# Mutating an antibody Fv against a cold-shock DNA-binding domain protein

The target, a cold-shock DNA-binding domain protein from Alphaproteobacteria: MTIGTVKFFNTDKGYGFIAPENGGNDSFVHFSAVQQAGMATLSKDQRLSYEVETDRRGKQSAINLASA

The starting antibody Fv, with its heavy and light chains each numbered sequentially: VH: EVQLLESGGGLVQPGGSLRLSCAASGFTFSRYIMSWVRQAPGKGLEWVSSINSYSTNIYYADSVKGRFTISRDNSKNTLYLQMNSLRAEDTAVYYCARDPRPLSYDPSDGEVWGQGTTVTVSS VL: QAVLTQPASLSASPGASASLTCTLRSGIRVRLYYIYWYQQKPGSPPQYLLRYLSDDYKQQGSGVPSRFSGSKDASANAGILLISGLQSEDEADYYCMIWYNGALVFGGGTKLTVL

Backbone model:
């Protein structure tokens, strides 16, 4: 489980990125994970807990989002 | 083999309480979002409540908010629904469901439903 | 207006194809959502068939034949369940669902009759 903050989230394109608090690579986040977490969207600087999982394309993606 | 087994249904008077359990086996329970979904006789499917892996995101349908409490015990691979202040309109078959693993294409990580447990609230 | 709308019934012949629609309310863009599909036969629990976000993000349920597939019609703002090679056992109720603001929202269901 990782803690981070939202760098940006584009609702028209359905994705954004989350920066981990303790350093390391940013995580891609898709709108589907946001909706599963009960959130209509994400806002810049929003603090989240999340898991990182590799998607089909080999990219590190944030899942299981929750407010931190 | 992935299984979800609901229990705890029964006949109860209005205003009464029941606690439903859903025993999970054949998968890593703590990795999955879990939900309760109900179906009244002759009606469609109605979501009741969901809980994420860490019990940090808990959501309820408006029709049950304040009366029902979802919980999970990851050490026992068990999902619970505490139902208080039951009403006739809560009469339904209650299903436990495992949401699919996000981003997985593997059918074994797909959604799984239990057989259901029947709750009857007679007035 | 309902979040998801499904026609109440649909009929098709054995061996043909059926295309079941799940239309999202105006303002909810089908492109952004996994559309989940379920089959339910009388007296039985619902069975997960598949979910579809895009060709790159989709999942078939365990044991679900490949003749069941998902797609979307963006111009109609709808998810589509295609059942090809219809068999008599495909006669059932079919529900769609999306995760919407933390809730699971179901369509009203379509009764498919195979005649």
């Amino acid at each position: 489980m990782t803690i981070g903050t939202v760098k940006f989230f584009n609702t028209d394109k359905g994705y954004g990125f989350i920066a981990p608090e303790n350093g390391g690579n940013d995580s891609f986040v898709h709108f589907s994970a946001v909706q599963q977490a009960g959130m209509a969207t994400l806002s810049k600087d929003q603090r989240l807990s999340y898991e990182v999982e590799t998607d089909r394309r080999g990219k590190q993606s944030a899942i299981n989002l929750a407010s931190a | 083999e992935v299984q979800l087994l609901e229990s705890g249904g029964g006949l109860v008077q209005p205003g009464g309480s029941l606690r439903l359990s859903c025993a999970a086996s054949g998968f890593t329970f703590s990795r999955y979002i879990m939900s309760w979904v109900r179906q009244a006789p002759g009606k469609g499917l109605e979501w009741v409540s969901s809980i994420n892996s860490y019990s940090t995101n808990i959501y309820y349908a408006d029709s049950v908010k304040g009366r029902f409490t979802i919980s999970r015990d990851n050490s026992k691979n068990t999902l619970y629904l505490q139902m208080n202040s039951l009403r006739a309109e809560d009469t339904a078959v209650y299903y436990c469901a495992r949401d699919p693993r996000p981003l997985s294409y593997d059918p074994s990580d797909g959604e799984v439903w239990g057989q259901g447990t029947t709750v009857t609230v007679s007035s | 207006q309902a979040v998801l709308t499904q026609p109440a019934s649909l009929s098709a012949s054995p061996g043909a194809s059926a295309s079941l629609t799940c239309t999202l309310r105006s303002g909810i863009r089908v492109r952004l959502y996994y559309i989940y599909w379920y089959q339910q036969k009388p007296g039985s629990p619902p069975q997960y068939l598949l979910r579809y976000l895009s060709d790159d993000y989709k999942q078939q349920g365990s044991g679900v034949p490949s003749r069941f597939s998902g797609s979307k019609d963006a111009s109609a703002n709808a998810g589509i369940l295609l059942i090809s090679g219809l068999q008599s056992e495909d006669e059932a109720d079919y529900y769609c669902m999306i995760w919407y603001n933390g809730a699971l929202v179901f369509g009203g269901g379509t009764k498919l009759t195979v005649l």

Nothing was measured in the laboratory; all structures and binding outcomes were computed predictions.

Trial 1. According to the model, heavy R31K with heavy N57L likely diminished binding. Heavy Arg31 had only grazed target Glu53 and Asn64, and lysine made no lasting contact. Heavy Asn57 had hydrogen-bonded to the backbone of target Leu65, whereas leucine, whose side chain cannot do so, rested against target Ala37. The lost bond was a plausible cause, though the mutations were not tested separately. Neither was kept.

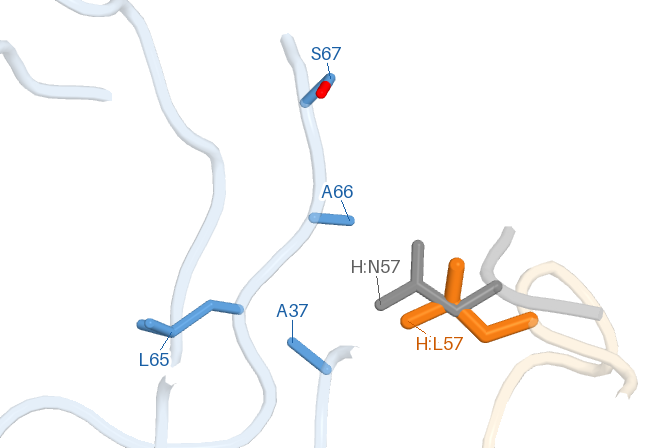
Heavy N57L near target Ala37, Leu65, Ala66 and Ser67, with the old side chain gray, the new one orange and the target residues blue. Dashes in these pictures mark polar contacts in a single prediction; the description keeps to bonds found in a majority of the models.

Trial 2. With heavy S53D and light G102R, predicted binding fell far behind that of the starting design. Heavy Ser53 had brushed target Asn64, and light Gly102 had formed a backbone-to-backbone hydrogen bond with target Gln35. The variant could not be placed reliably on the target, so its contacts were unknown. Glycine lets backbones approach closely, and arginine may not have fitted, but the aspartate could also have contributed. Both were dropped.

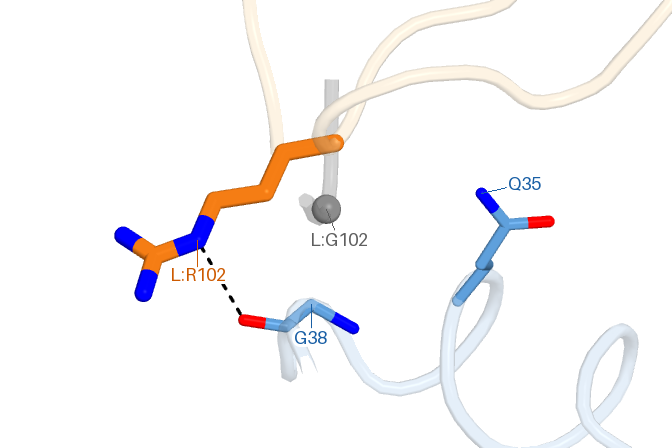
Light G102R beside target Gln35 and Gly38.

Trial 3. Heavy R101K and light L32E in the binder greatly weakened predicted binding and were discarded. Heavy Arg101 had formed salt bridges with target Glu51 and Glu53, while light Leu32 had lain against target Phe31. No dependable model of the new complex emerged. Lysine preserves the positive charge, so a carboxylate beside the phenylalanine ring seemed the likelier problem, although this pair could not establish that.

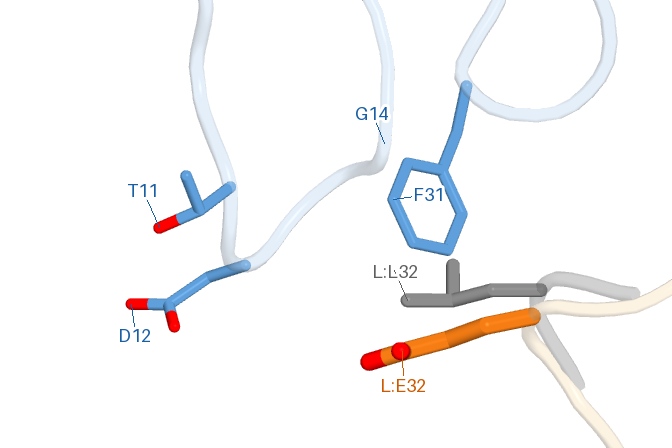
Light L32E with target Thr11, Asp12, Gly14 and Phe31.

Trial 4. The model suggested that heavy Y105M had little effect on binding. Tyrosine and methionine both lay against target Arg56, so this contact apparently did not require an aromatic ring or a hydroxyl group. The starting design remained the best design so far.

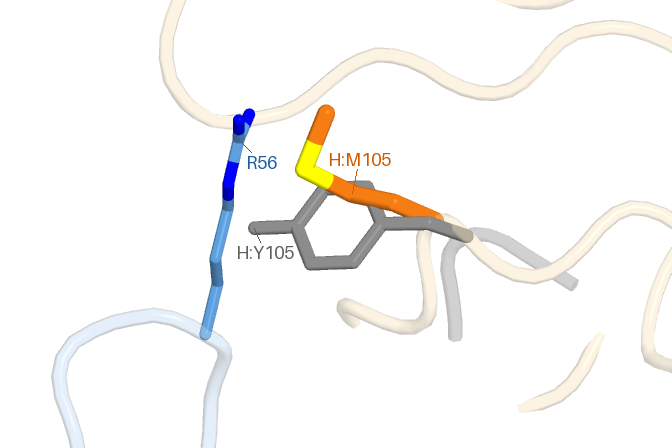
Heavy Y105M next to target Arg56.

Trial 5. Predicted binding by the light N101L variant surpassed that of the best design so far, and the mutation was kept. The backbone hydrogen bond to target Gln35 survived, and leucine added packing against target Ala40. Elsewhere, heavy Ile33 gained contact with target Gln36, while heavy Arg101 lost its salt bridge to target Glu51 and light Arg29 its hydrogen bond to the backbone of target Asp12. The added nonpolar contact probably outweighed those losses.

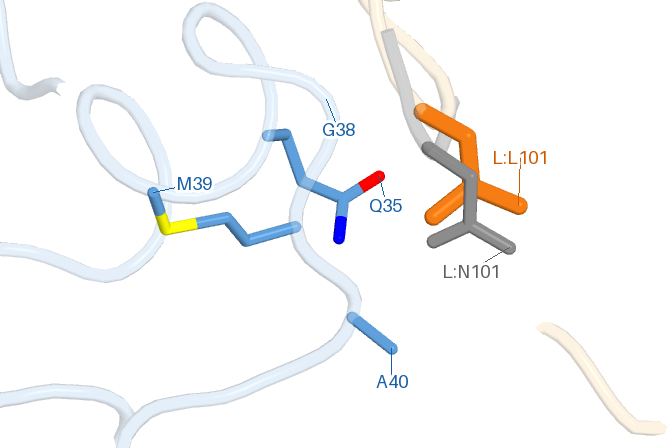
Light N101L among target Gln35, Gly38, Met39 and Ala40.

Trial 6. Light Y100H left predicted binding about as it was and was not retained. Tyrosine had only skimmed target Gln35, whereas histidine hydrogen-bonded to it. Meanwhile, a salt bridge between heavy Arg31 and target Glu53 disappeared. The two changes may have cancelled, or both may have been worth little, since polar groups give up bonds to water when they pair.

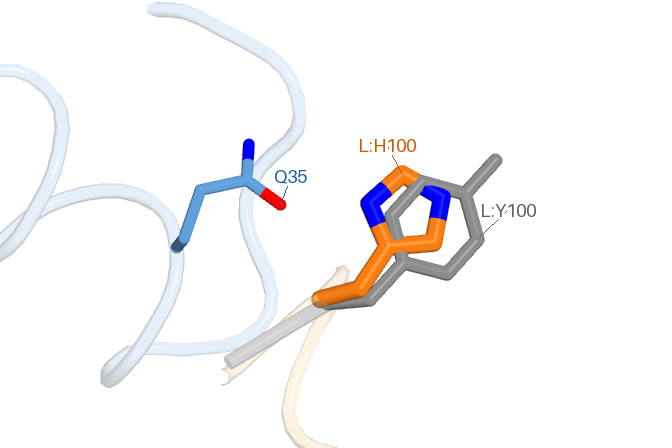
Light Y100H beside target Gln35.

Trial 7. Judging by the model, light R29N likely made little difference to binding. Arginine had formed a salt bridge with target Asp12, and asparagine held no persistent contact. That charge pair therefore seemed to contribute little. With nothing gained, the arginine stayed.

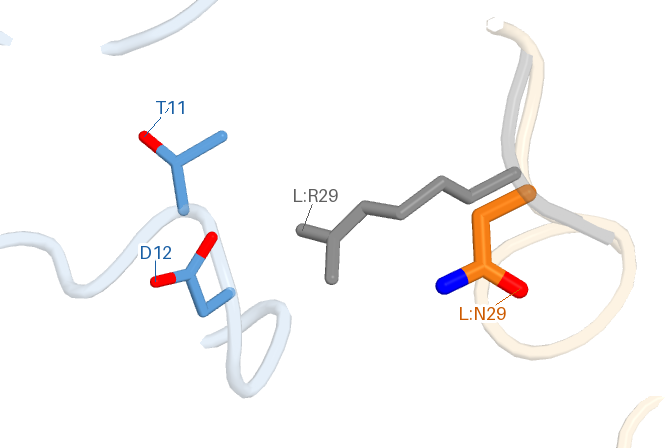
Light R29N near target Thr11 and Asp12.

Trial 8. Computed binding by the variant with heavy R101D and light Y34L trailed far behind that of the best design so far. Aspartate still touched target Glu53 and also met Ile63, but it replaced a salt bridge with two neighboring negative charges. Light Leu34 lay against target Ser32 as tyrosine had, and heavy Asp99 lost its hydrogen bond to target Gln36. Repulsion was a reasonable explanation, though the smaller light-chain residue may have shared the blame. Both mutations were rejected.

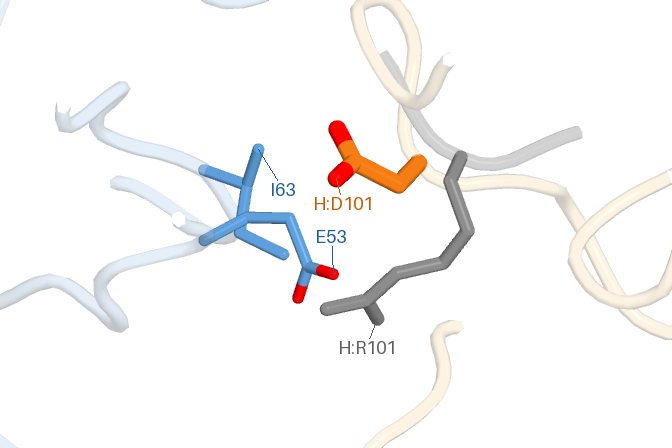
Heavy R101D with target Glu53 and Ile63.

Trial 9. Light Y33E weakened modelled binding and was set aside. Tyrosine had packed against target Phe31 and Gln35, which glutamate scarcely reached. Heavy Arg101 regained its salt bridge to target Glu51, but heavy Tyr54 lost its packing there, and heavy Asp99 lost its hydrogen bond to target Gln36. This helical patch appeared to prefer a broad aromatic surface to a smaller, charged group.

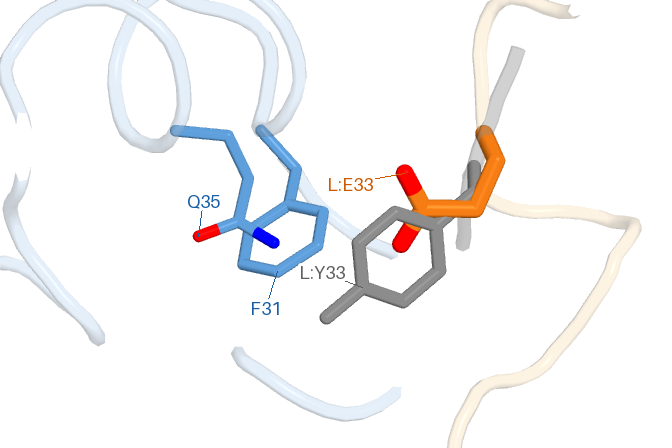
Light Y33E beside target Phe31 and Gln35.

Trial 10. From the calculations, heavy Y105W with light L32N likely diminished binding, so neither was adopted. Tryptophan packed against target Arg56, whereas tyrosine in the best design so far only grazed target Arg57. Light Asn32 still met target Phe31 and added a hydrogen bond to the backbone of target Thr11, but light Arg31 lost its bond to the backbone of target Asp12. Together with trial 3, this hinted that light position 32 favored a nonpolar residue, though neither trial isolated it.

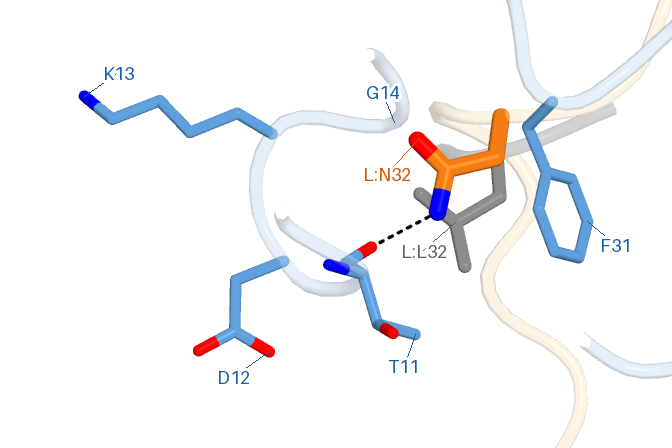
Light L32N with target Thr11, Asp12, Lys13, Gly14 and Phe31.

Trial 11. With light Y100N and light G102V, expected binding fell far below that of the best design so far, and both were dropped. Light Tyr100 had barely met target Gln35, while light Gly102 had bonded to it backbone to backbone. The model found no trustworthy arrangement for the variant. Since light position 100 had tolerated histidine, and trial 2 had also removed this glycine, crowding at light position 102 was the stronger suspect.

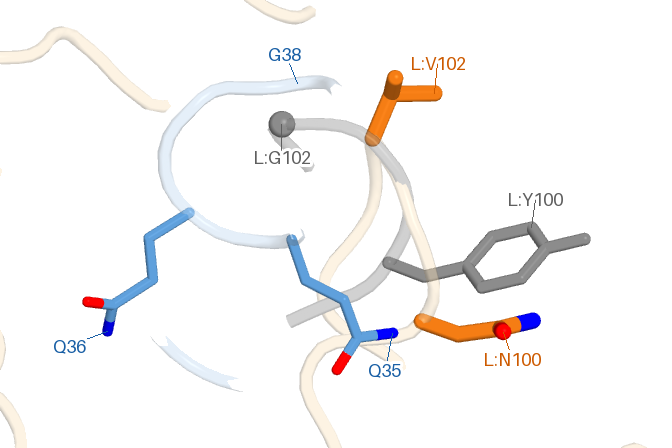
Light G102V and light Y100N near target Gln35, Gln36 and Gly38.

Trial 12. Heavy S53N and heavy D99Q together strengthened predicted binding, and both joined light N101L in the best design so far. Asparagine hydrogen-bonded to target Asn64, as serine had by this stage. Glutamine gave up the aspartate's hydrogen bond to target Gln36 without finding a stable partner, and heavy Ile33 also lost contact with that residue. These contacts did not explain the gain, and neither mutation could be credited alone.

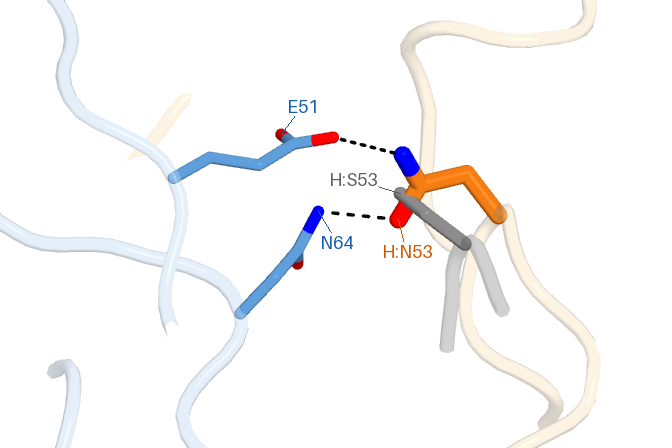
Heavy S53N beside target Glu51 and Asn64.

Trial 13. According to the model, heavy P102L with light W99I likely enhanced binding, and both were carried forward. Proline had packed only against target Ile63, while leucine also reached target Ser32, Ala33 and Gln36. Light Ile99 preserved the tryptophan's contact with target Gln36, which regained packing from heavy Ile33 and a hydrogen bond from heavy Gln99. Heavy Tyr59 traded packing against target Ala37 for a bond to the backbone of target Gly38. Heavy Leu103 lost contact with target His30, and light Tyr57 its bond to target Lys59. Fuller packing along the target helix plausibly drove the gain, but each mutation's share was unknown.

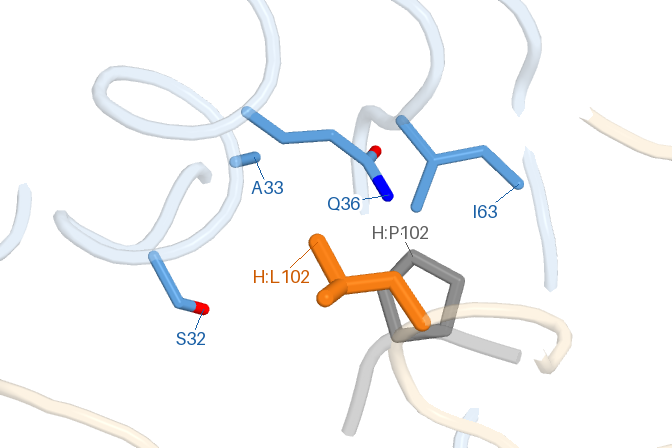
Heavy P102L among target Ser32, Ala33, Gln36 and Ile63.

Trial 14. Predicted binding by the variant with heavy Y54K and light I99N resembled that of the best design so far. Lysine kept the tyrosine's contact with target Met1 but not its hydrogen bond to target Glu51. Asparagine only brushed target Gln35 and Gln36, giving up the isoleucine's packing, while light Leu101 gained contact with target Met39. The losses seemed minor or compensated. Neither mutation was kept.

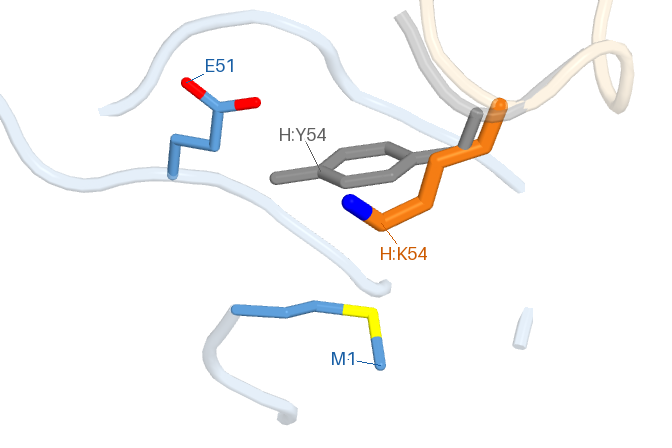
Heavy Y54K near target Met1 and Glu51.

Trial 15. Heavy Y54G and light R31G left computed binding essentially unchanged and were not retained. Heavy Tyr54 had touched target Met1 and bonded to target Glu51, and light Arg31 had bonded to the backbone of target Asp12. Neither glycine held a lasting contact. Removing both side chains at no evident cost suggested that they were not anchors.

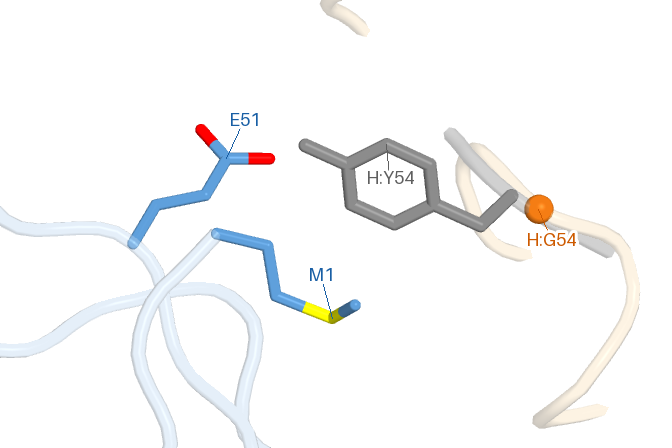
Heavy Y54G with target Met1 and Glu51.

Trial 16. The model indicated that heavy R101L with light Y57E likely had no appreciable effect, and neither was adopted. Leucine lost the salt bridges to target Glu51 and Glu53, and glutamate lost the tyrosine's hydrogen bond and packing with target Asp55. Heavy Asn53, Tyr54 and Leu102 also lost contacts with target Glu51, Met1 and Gln36, respectively. The contacts did not account for such tolerance, but the result argued that losing salt bridges alone had not caused the setback in trial 8.

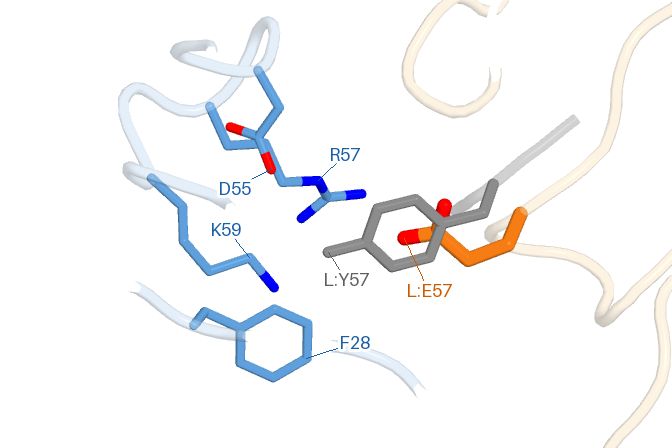
Light Y57E near target Phe28, Asp55, Arg57 and Lys59.

Trial 17. With heavy R31W and light L53W, modelled binding lagged far behind that of the best design so far, and both were discarded. Heavy Trp31 lost the arginine's faint contact with target Glu53. Light Trp53 lay against target His30 as leucine had, now joined by heavy Leu103. Heavy Asn53 and Arg101 lost their interactions with target Glu51, and heavy Tyr54 left target Met1. The added bulk may have shifted the binder's fit, although similar losses had been tolerated in trial 16.

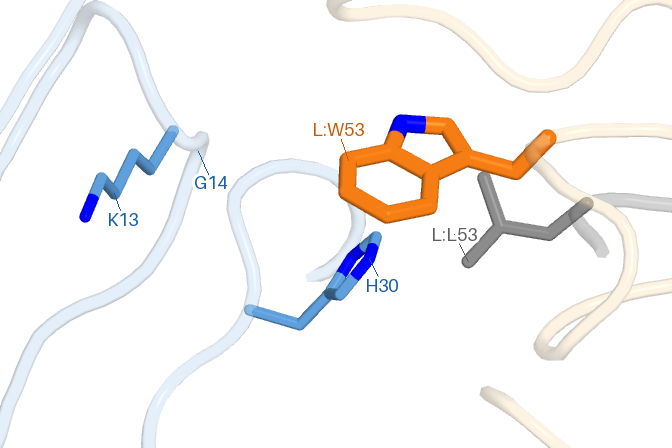
Light L53W beside target Lys13, Gly14 and His30.

Trial 18. Heavy R31Y and light Y100A left predicted binding much as it was, and neither was kept. Heavy Tyr31 grazed target Asn64 instead of Glu53, light Ala100 skimmed target Gln35 as tyrosine had, and light Leu101 gained contact with target Met39. Both mutated positions seemed peripheral. Tolerance of an aromatic residue at heavy position 31 pointed tentatively to light L53W as the problem in trial 17.

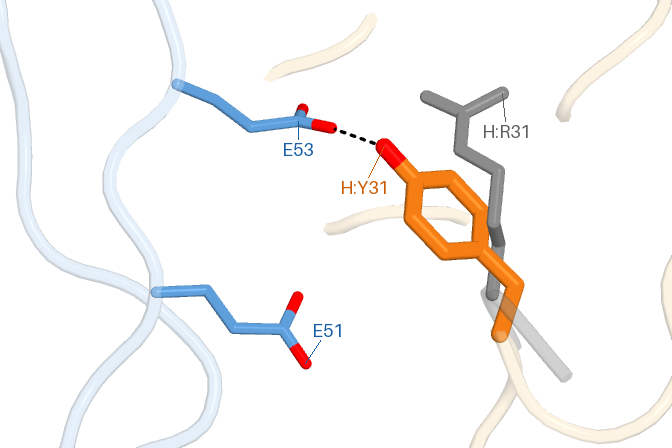
Heavy R31Y near target Glu51 and Glu53.

The best design overall came from trial 13 and was predicted to bind far better than the starting design. It carried heavy S53N, D99Q and P102L, together with light W99I and N101L.

Its sequence: VH: EVQLLESGGGLVQPGGSLRLSCAASGFTFSRYIMSWVRQAPGKGLEWVSSINNYSTNIYYADSVKGRFTISRDNSKNTLYLQMNSLRAEDTAVYYCARQPRLLSYDPSDGEVWGQGTTVTVSS VL: QAVLTQPASLSASPGASASLTCTLRSGIRVRLYYIYWYQQKPGSPPQYLLRYLSDDYKQQGSGVPSRFSGSKDASANAGILLISGLQSEDEADYYCMIIYLGALVFGGGTKLTVL

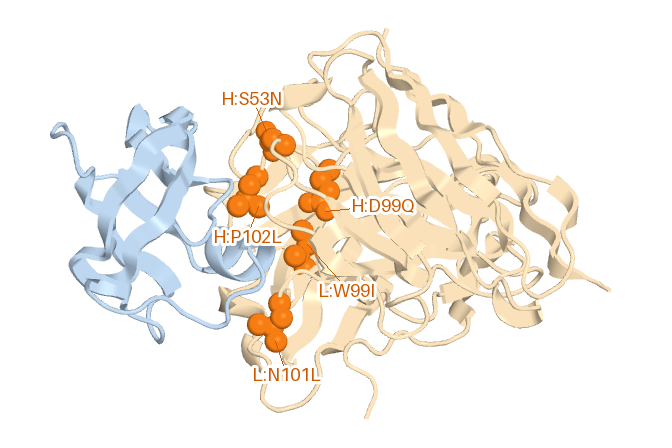
The whole final complex, with the target pale blue, the binder pale orange and the side chains that differ from the start as orange spheres.

The predictions favored close coverage of the target's helical stretch from Phe31 to Ala37 and the nearby Ala40 and Ile63. The clearest single gain was leucine at light position 101, which reached target Ala40 while keeping its backbone bond to target Gln35. Heavy Leu102 and light Ile99, both aliphatic and both against target Gln36, were favored as a pair. So were the neutral amides heavy Asn53 and Gln99. In the final model, the first bonded to target Glu51 and Asn64, and the second to target Gln36.

The predictions also favored keeping aromatic light Tyr33 against target Phe31 and Gln35. Paired mutations supported, less directly, glycine at light position 102, nonpolar leucine at light position 32, moderately sized leucine at light position 53, and hydrogen-bonding asparagine at heavy position 57.

The changes to avoid, on this computed evidence, were polar or acidic replacements facing target Phe31, a negative charge at heavy position 101 beside target Glu53, and extra bulk at light positions 53 and 102. Several polar contacts with target Asp12, Glu51, Glu53 and Asp55 could be given up at little predicted cost, so a snug fit around the helix appeared to matter more than collecting salt bridges and hydrogen bonds.